# A minibinder against a Bacteroidota regulator of ribonuclease activity B domain

## The starting interface

The starting design is a 75-residue minibinder that lays its first helix across the target's helices and pairs its second strand with an edge of the target's sheet. The target is a regulator of ribonuclease activity B domain-containing protein from Bacteroidota, possibly a single domain of it. Every structure and binding outcome described here is computed rather than measured.

Target sequence: MQTDLTQLKSIFIKMNEDGFDTKSSLKWSFYFIDTRKDKLELLFRELKDYNYVIEKFDFNKDDEWVLQVSKIDSLTPEKLHKRNIAFNELADFYDAKLYDGWDVEKL

Starting binder sequence: VPDELLEEGEQILRRVARLRAARGEPPREPGPVKYKHFSLQPNPDSGRLPFRMRNWPLSPEEIEEEERALREYLQ

Predicted complex (target, then binder):
């Protein structure tokens, strides 16, 4: 747990060196995977209450649905770490195969 | 402490705990984050991070490759 947060802190330093100003607003994306679309639709309804929007929701070549949700936010390593824990638990609750991680893009 | 005053990740965790309780599930501790994969995005456009962190089980060989990619990114 603490090792993962330490890793995120290092990643954030490098991201800022590469021009991703994490103290400003960025578009953060989070990914969920399952073989059934309906499970991911229910999961998204929970996230809609926190102002997430669907960025992409497609069936891929590996016979899986990938839900990409996004939010304009200003995150710290600590906040993102907690978000990762929360999204993993949310995916488990809806019996989704996997919370598949995150990425970020400049606005 | 009212939910709306909490950090969003904590709010979502409490929401999941309430959903589990309403389903009749016993209380449980949140599991650890198990991200052991650092996925490289092959076409980073302007404004996108060239890497993506992913959470899913990996083979030992995949873990070593991803740890190498992360070390290279961090250097």
């Amino acid at each position: 747990m603490q090792t993962d947060l330490t890793q995120l802190k290092s990643i954030f330093i490098k991201m800022n060196e590469d021009g991703f100003d994490t103290k400003s607003s960025l578009k953060w994306s989070f990914y969920f995977i399952d073989t059934r679309k309906d499970k991911l639709e229910l999961l998204f309804r929970e996230l809609k209450d926190y102002n997430y929007v669907i960025e992409k929701f497609d069936f891929n070549k590996d016979d899986e649905w990938v839900l990409q949700v996004s939010k304009i936010d200003s995150l710290t390593p600590e906040k993102l770490h907690k978000r990762n824990i929360a999204f993993n638990e949310l995916a488990d609750f809806y019996d989704a195969k996997l919370y598949d991680g995150w990425d970020v893009e400049k606005l | 402490v009212p939910d709306e005053l909490l950090e969003e990740g904590e709010q979502i965790l409490r929401r999941v705990a309430r959903l589990r309780a309403a389903r009749g599930e016993p209380p449980r501790e949140p599991g650890p984050v198990k991200y052991k994969h650092f996925s490289l995005q092959p076409n980073p456009d302007s404004g996108r991070l060239p890497f993506r962190m992913r959470n899913w089980p990996l083979s030992p060989e995949e873990i070593e490759e991803e740890e190498r990619a992360l070390r290279e990114y961090l250097q």

Along the binder's first helix, Ile12, Leu13, Val16 and Leu19 cover a largely hydrophobic target surface that includes Tyr50, Ala86, Leu90 and Phe93, with salt bridges around the rim. On the binder's second strand, Leu49 and Met53 form backbone hydrogen bonds with target Val104 and Trp102, while arginines reach target Asp100, Asp103 and Glu105.

Each candidate is made from, and compared with, the baseline, meaning the best design so far. All substitutions are in the binder.

## The helical face and the sheet edge

Candidate 1 changes Glu8 to Trp, Leu19 to Ile and Tyr73 to Asp, and scores far below the baseline. No reliable pose emerges, so the new contacts are unknown. Glu8 originally pairs with target Lys71 and Arg83, which tryptophan cannot do, and Asp73 replaces a hydrogen-bond partner of target Asp18 with a like charge. Either could contribute.

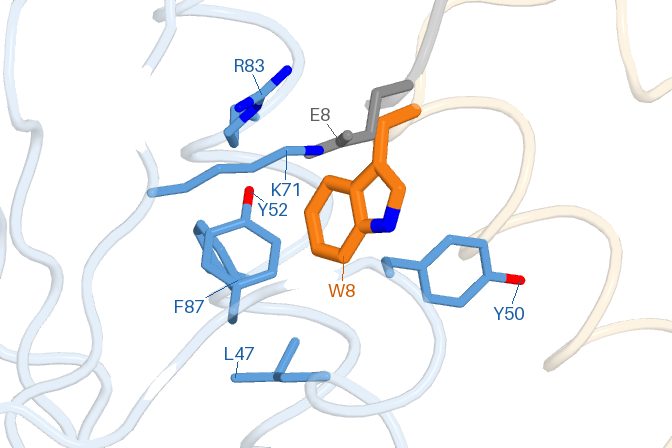
Glu8 to Trp near target Tyr50, Tyr52, Lys71 and Arg83, with the old side chain gray, the new one orange and target residues blue. These views use one predicted model apiece and draw its polar contacts as dashes; the text counts only contacts that most of the models share.

Candidate 2, Pro50 to Trp with Arg52 to Leu, comes out level with the baseline. Leu52 gives up the salt bridge to target Asp100, Trp50 only grazes the target, and backbone bonds to target Val104 and Lys106 disappear. The contacts do not explain why these losses cost so little.

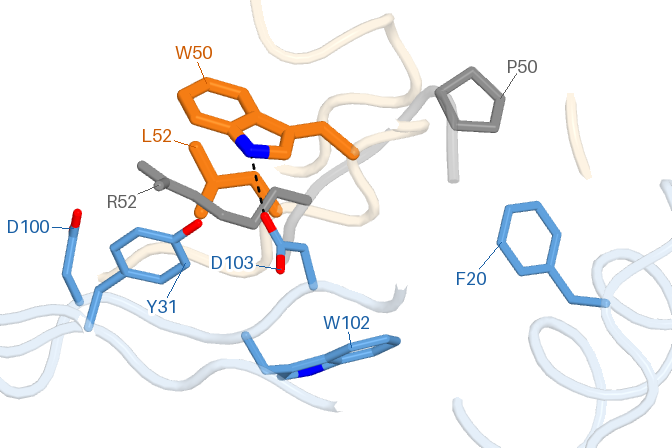
Arg52 to Leu and Pro50 to Trp beside target Tyr31, Asp100 and Asp103.

Candidate 3 combines Leu13 to Gln, Arg52 to Lys and Arg54 to Lys, leaving the prediction essentially unchanged. Gln13 stays against target Ile85 and Ala86 and adds a hydrogen bond to the backbone of target Lys82. Neither lysine keeps its predecessor's salt bridge to target Asp100, so preserving a charge need not preserve a contact.

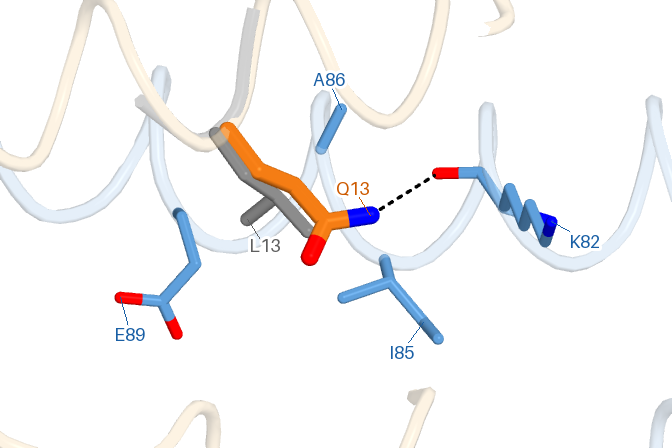
Leu13 to Gln among target Lys82, Ile85, Ala86 and Glu89.

With Met53 to Gln, Trp56 to Arg and Leu70 to Tyr, candidate 4 scores about the same as the baseline. Gln53 hydrogen-bonds to target Asn84 and Trp102, and Arg56 pairs with target Asp100, but binder positions 53 and 70 both leave target Ile11. Polar gains may offset the lost hydrophobic contact.

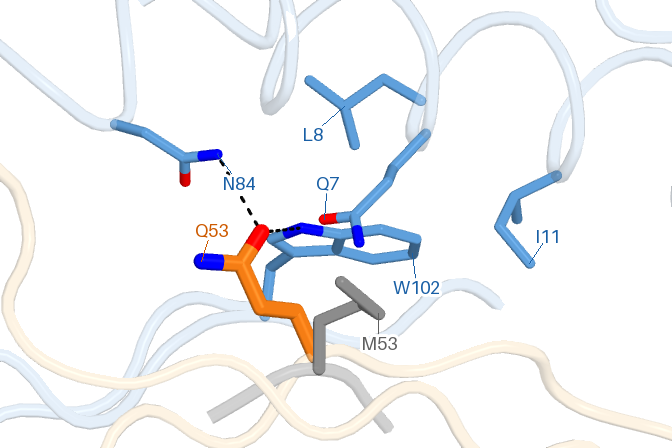
Met53 to Gln near target Ile11, Asn84 and Trp102.

Candidate 5 introduces Leu6 to Arg and Gly47 to Arg, and the calculation shows no clear preference. Binder position 6 has no lasting contact in either form. Position 47 holds target Lys106 through its backbone, a bond that survives the new side chain.

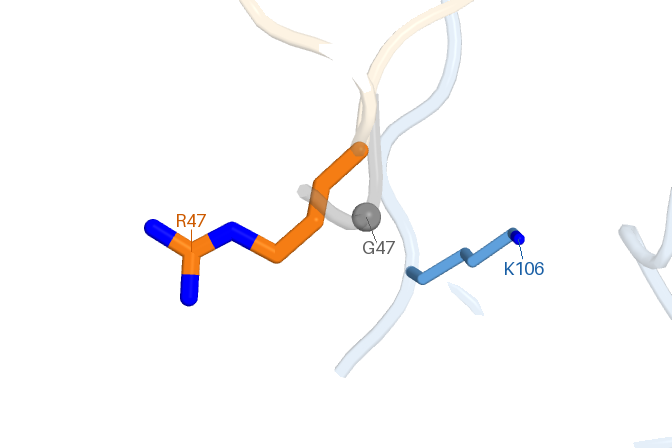
Gly47 to Arg beside target Lys106.

Candidate 6, still built on the starting design, changes Gly31 to Gln, Pro50 to Arg and Phe51 to Tyr. The modelled interface improves greatly, and this becomes the baseline. Whereas Phe51 only brushes target Asp103, Tyr51 settles against target Met15, Phe20 and Val104, hydrogen-bonds to Asp18 and pairs its backbone with Val104. Tyrosine suits such a hydrophobic patch with an acid at its edge. Binder Arg50 engages target Tyr31 and Asp103, while Gln31 retains the backbone bond to target Glu89. The reorganized strand plausibly explains the gain, although no substitution is tested alone.

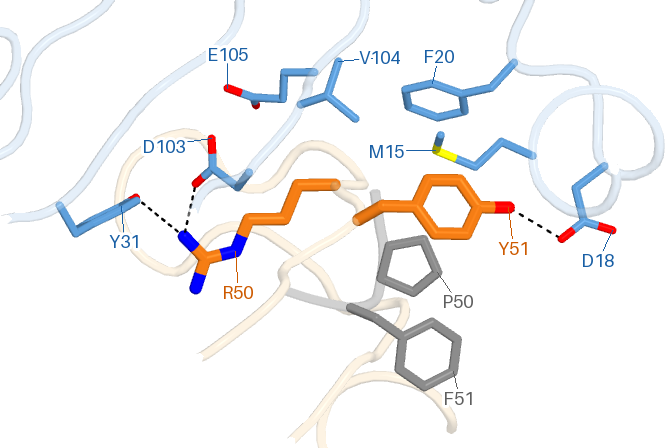
Phe51 to Tyr and Pro50 to Arg with target Met15, Asp18, Phe20, Tyr31 and Asp103.

## The second strand and its flanking loops

Candidate 7, Gln11 to Arg with Arg48 to Ser, is strongly disfavored by the calculation. Ser48 loses the arginine's hydrogen bonds to the backbone of target Lys106 and Leu107. Arg11 remains on target Tyr50, but nearby binder Arg15 loses its salt bridge to target Asp49. Both regions change, so the cause is uncertain.

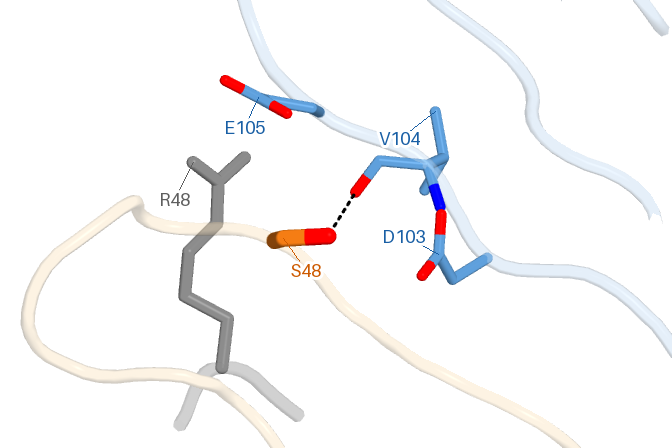
Arg48 to Ser near target Asp103, Val104 and Glu105, with the old binder overlaid on the new pose.

In candidate 8, Arg54 to Glu and Asn55 to Leu, the modelled interface deteriorates sharply. Glu54 puts an acid where arginine paired with target Asp100. Leu55 touches target Asn84, Tyr99 and Gly101 but forfeits hydrogen bonds to Tyr99 and Asp100. The new packing appears to be a poor exchange for polar complementarity.

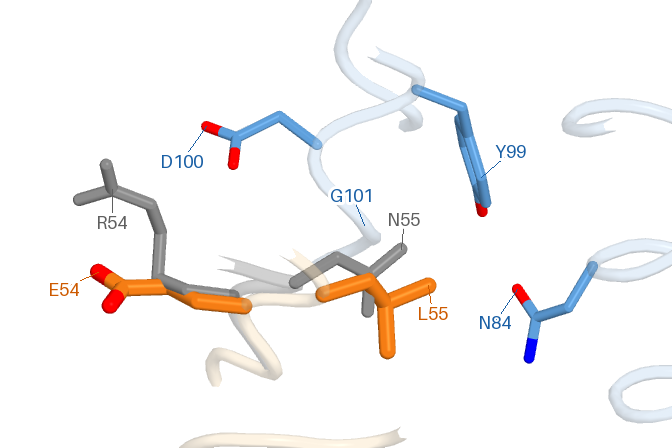
Asn55 to Leu and Arg54 to Glu beside target Asn84, Tyr99, Asp100 and Gly101.

Candidate 9 carries Phe38 to Leu and Trp56 to Arg, and comes out ahead in the prediction, so both enter the baseline. Arg56 keeps the contact with target Leu98 and adds a salt bridge to Asp100. The smaller Leu38 retains target Ile11 but releases Trp102. The added bridge may help, yet it also forms in candidate 4 without net benefit, so Leu38 or the surrounding sequence may matter too.

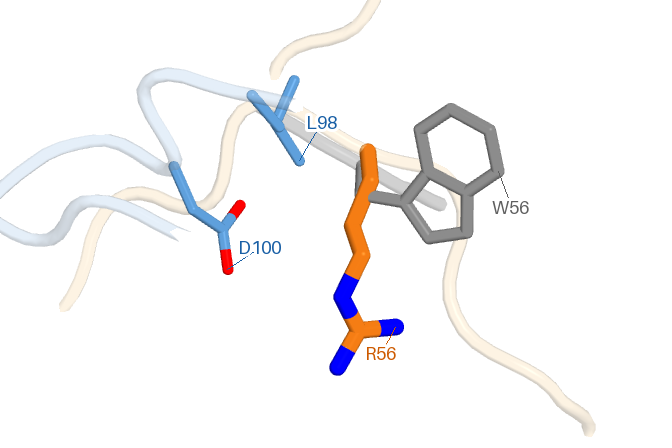
Trp56 to Arg with target Leu98 and Asp100.

Candidate 10 substitutes Arg20 to Asp, Arg48 to Phe and Tyr51 to Leu, and scores below the baseline. Asp20 loses the salt bridges to target Glu89 and Asp92, and Phe48 loses that to Glu105. Leu51 still meets target Met15 and Phe20 but lacks a hydroxyl for Asp18. Each substitution removes a partner for a target acid, a plausible shared cause.

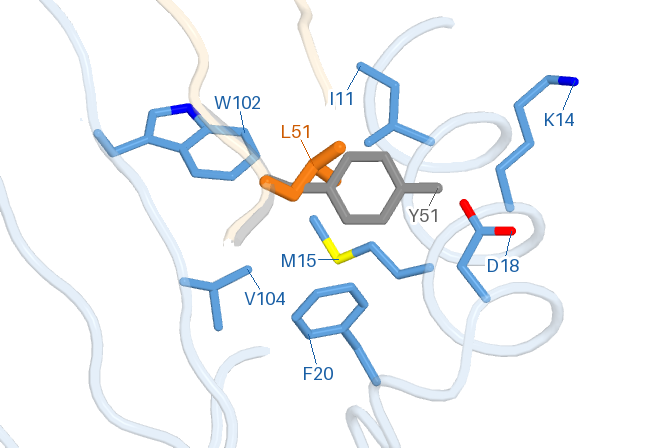
Tyr51 to Leu among target Lys14, Met15, Asp18 and Phe20.

Candidate 11 pairs Gln11 to Arg with Arg48 to Asn and roughly matches the baseline, which is retained. Arg11 again lies on target Tyr50, binder Arg15 again loses target Asp49, and Asn48 scarcely reaches target Glu105. Binder Arg48 is thus apparently dispensable here. The contacts do not explain the contrast with candidate 7, which has serine at this position and an earlier baseline.

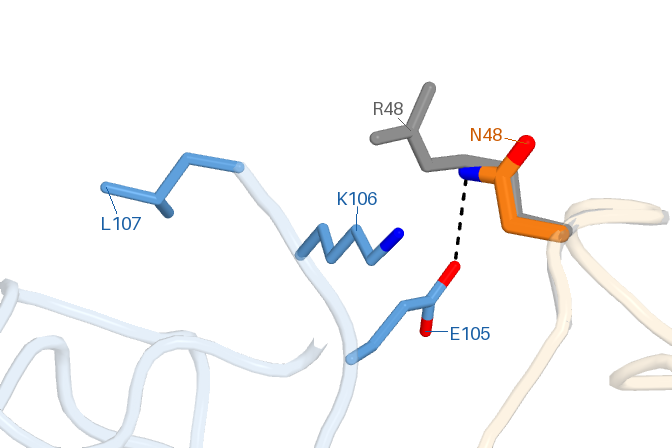
Arg48 to Asn near target Glu105, Lys106 and Leu107.

## The hydrophobic patch beside the sheet

Leu40 to Pro, Leu49 to Pro and Met53 to Tyr put candidate 12 far behind in the prediction. Binder position 40 loses target Phe20, which Pro49 now touches, while Tyr53 keeps the backbone bond to target Trp102 and reaches Ile11. Proline lacks an amide hydrogen and restricts the backbone, so placing it in both binder strands may disturb their geometry.

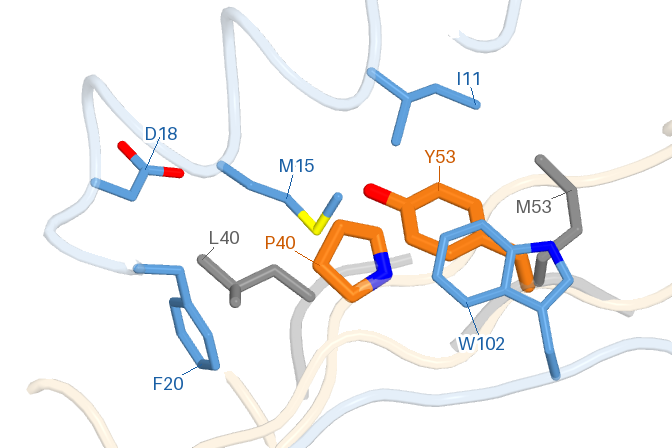
Met53 to Tyr and Leu40 to Pro with target Ile11, Phe20 and Trp102.

Candidate 13 combines Arg48 to Asn, Tyr51 to Leu and Met53 to Tyr, and scores far below the baseline. Backbone pairing persists, and Tyr53 adds a hydrogen bond to target Gln7, but Leu51 loses target Lys14 and Asp18. Since Asn48 is tolerated in candidate 11, suspicion falls on the loss of Tyr51, the bulk of Tyr53, or both.

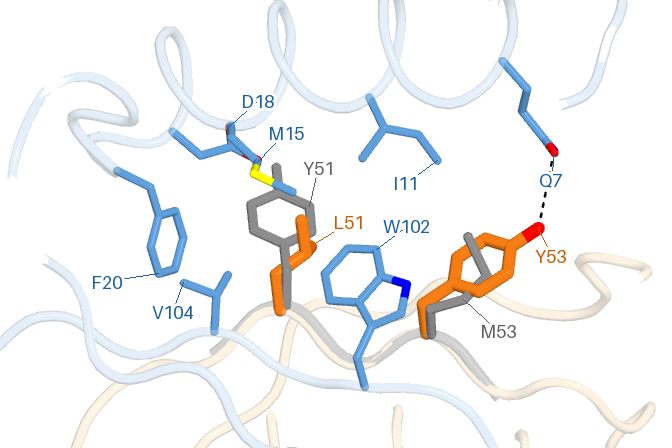
Tyr51 to Leu and Met53 to Tyr near target Gln7, Met15, Asp18 and Trp102.

## The charged rim

Candidate 14, Arg23 to Glu with Arg50 to Ile, is neither favored nor disfavored, and the baseline stands. Glu23 still rests on target Phe93, without the hydrogen bond to its backbone. Ile50 trades polar bonds to target Tyr31 and Asp103 for packing along Asp103, Val104 and Glu105, suggesting that a positive charge is optional here.

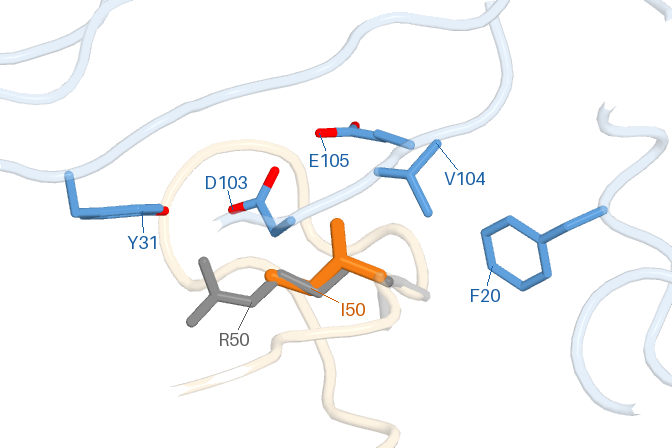
Arg50 to Ile beside target Tyr31, Asp103, Val104 and Glu105.

Candidate 15 changes Glu8 to Asp, Leu49 to Arg and Arg50 to Ile, and the modelled interface deteriorates markedly. The shorter Asp8 keeps the salt bridges to target Lys71 and Arg83 but loses Tyr50. Arg49 finds no stable partner where leucine made glancing contact. With Ile50 tolerated in candidate 14, the other substitutions are likelier causes, though their modest contact changes hardly explain so large a drop.

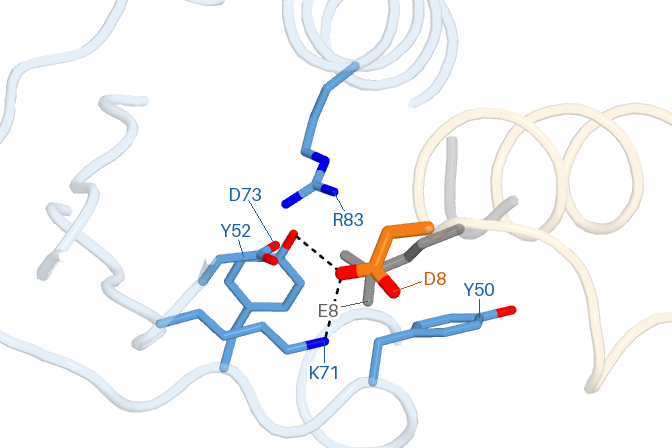
Glu8 to Asp among target Tyr50, Tyr52, Lys71, Asp73 and Arg83.

Candidate 16 brings together Lys36 to Asp, Leu40 to Pro and Arg48 to Pro, and is heavily disfavored. Salt bridges to target Asp4 and Glu105 vanish, and Pro48 takes over from binder position 40 in touching target Phe20. Lost charge pairing and distorted strands are both reasonable explanations.

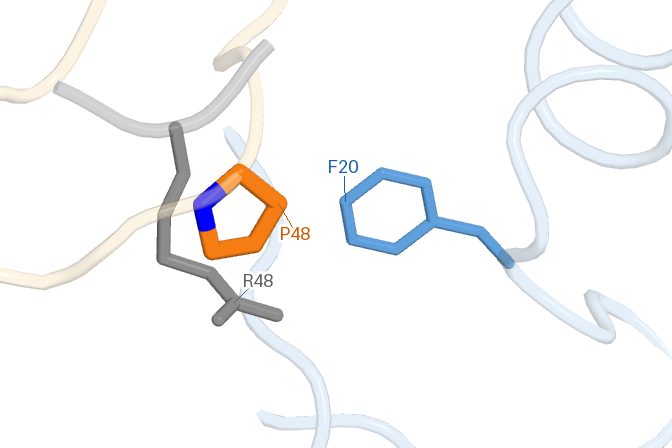
Arg48 to Pro near target Phe20, with the old binder overlaid on the new pose.

Candidate 17, Arg20 to Phe with Asn43 to Glu, comes out behind in the prediction. Phe20 in the binder lies against target Asp92 and Phe93 but cannot form the salt bridges to Glu89 and Asp92. Glu43 replaces a hydrogen bond to target Glu105 with a close like charge. Both probably suit this acidic surface less well.

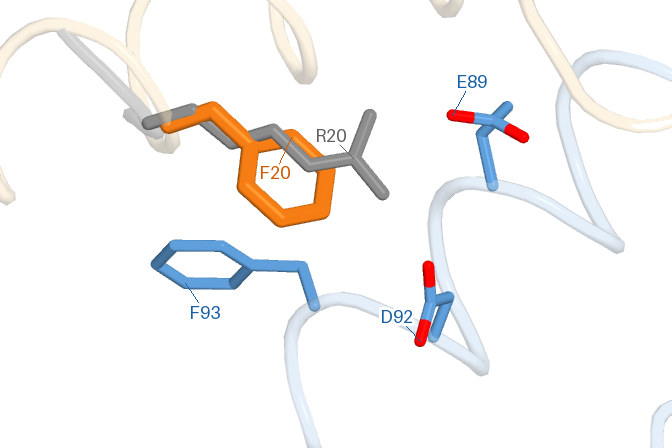
Arg20 to Phe with target Glu89, Asp92 and Phe93.

## The interface as a whole

The best design is candidate 9, which scores far above the start and has a confidently predicted interface. It carries Gly31 to Gln, Phe38 to Leu, Pro50 to Arg, Phe51 to Tyr and Trp56 to Arg.

Final binder sequence: VPDELLEEGEQILRRVARLRAARGEPPREPQPVKYKHLSLQPNPDSGRLRYRMRNRPLSPEEIEEEERALREYLQ

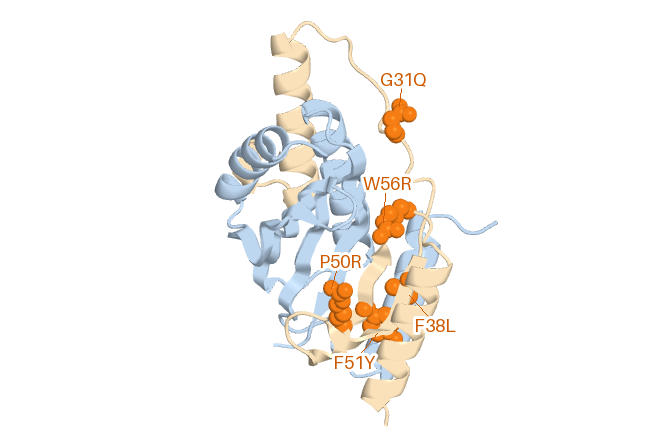
The final complex, with the target pale blue, the binder pale orange and side chains that differ from the start as orange spheres.

The predictions favor a binder that covers both the helical face and the sheet edge. On the first helix, hydrophobic residues at binder positions 12, 13, 16 and 19 form the core contact, although glutamine is tolerated at 13. Around them, the favored designs keep Glu8 facing target Lys71 and Arg83, and Arg20 facing target Glu89 and Asp92.

At the sheet edge, the predictions favor backbone pairing from binder positions 51 and 53 to target Val104 and Trp102. Tyrosine at 51 serves both the hydrophobic patch and target Asp18, and a flexible methionine or glutamine fits at 53. Binder Arg54, Asn55 and Arg56 supply positive charge and hydrogen bonds around target Asp100, while positions 47 and 50 allow more variety.

The disfavored candidates suggest avoiding new acids opposite the target's acids, prolines at binder positions 40, 48 and 49, replacement of Glu8, leucine at 51 and tyrosine at 53. Because every candidate combines substitutions, each of these preferences remains an inference.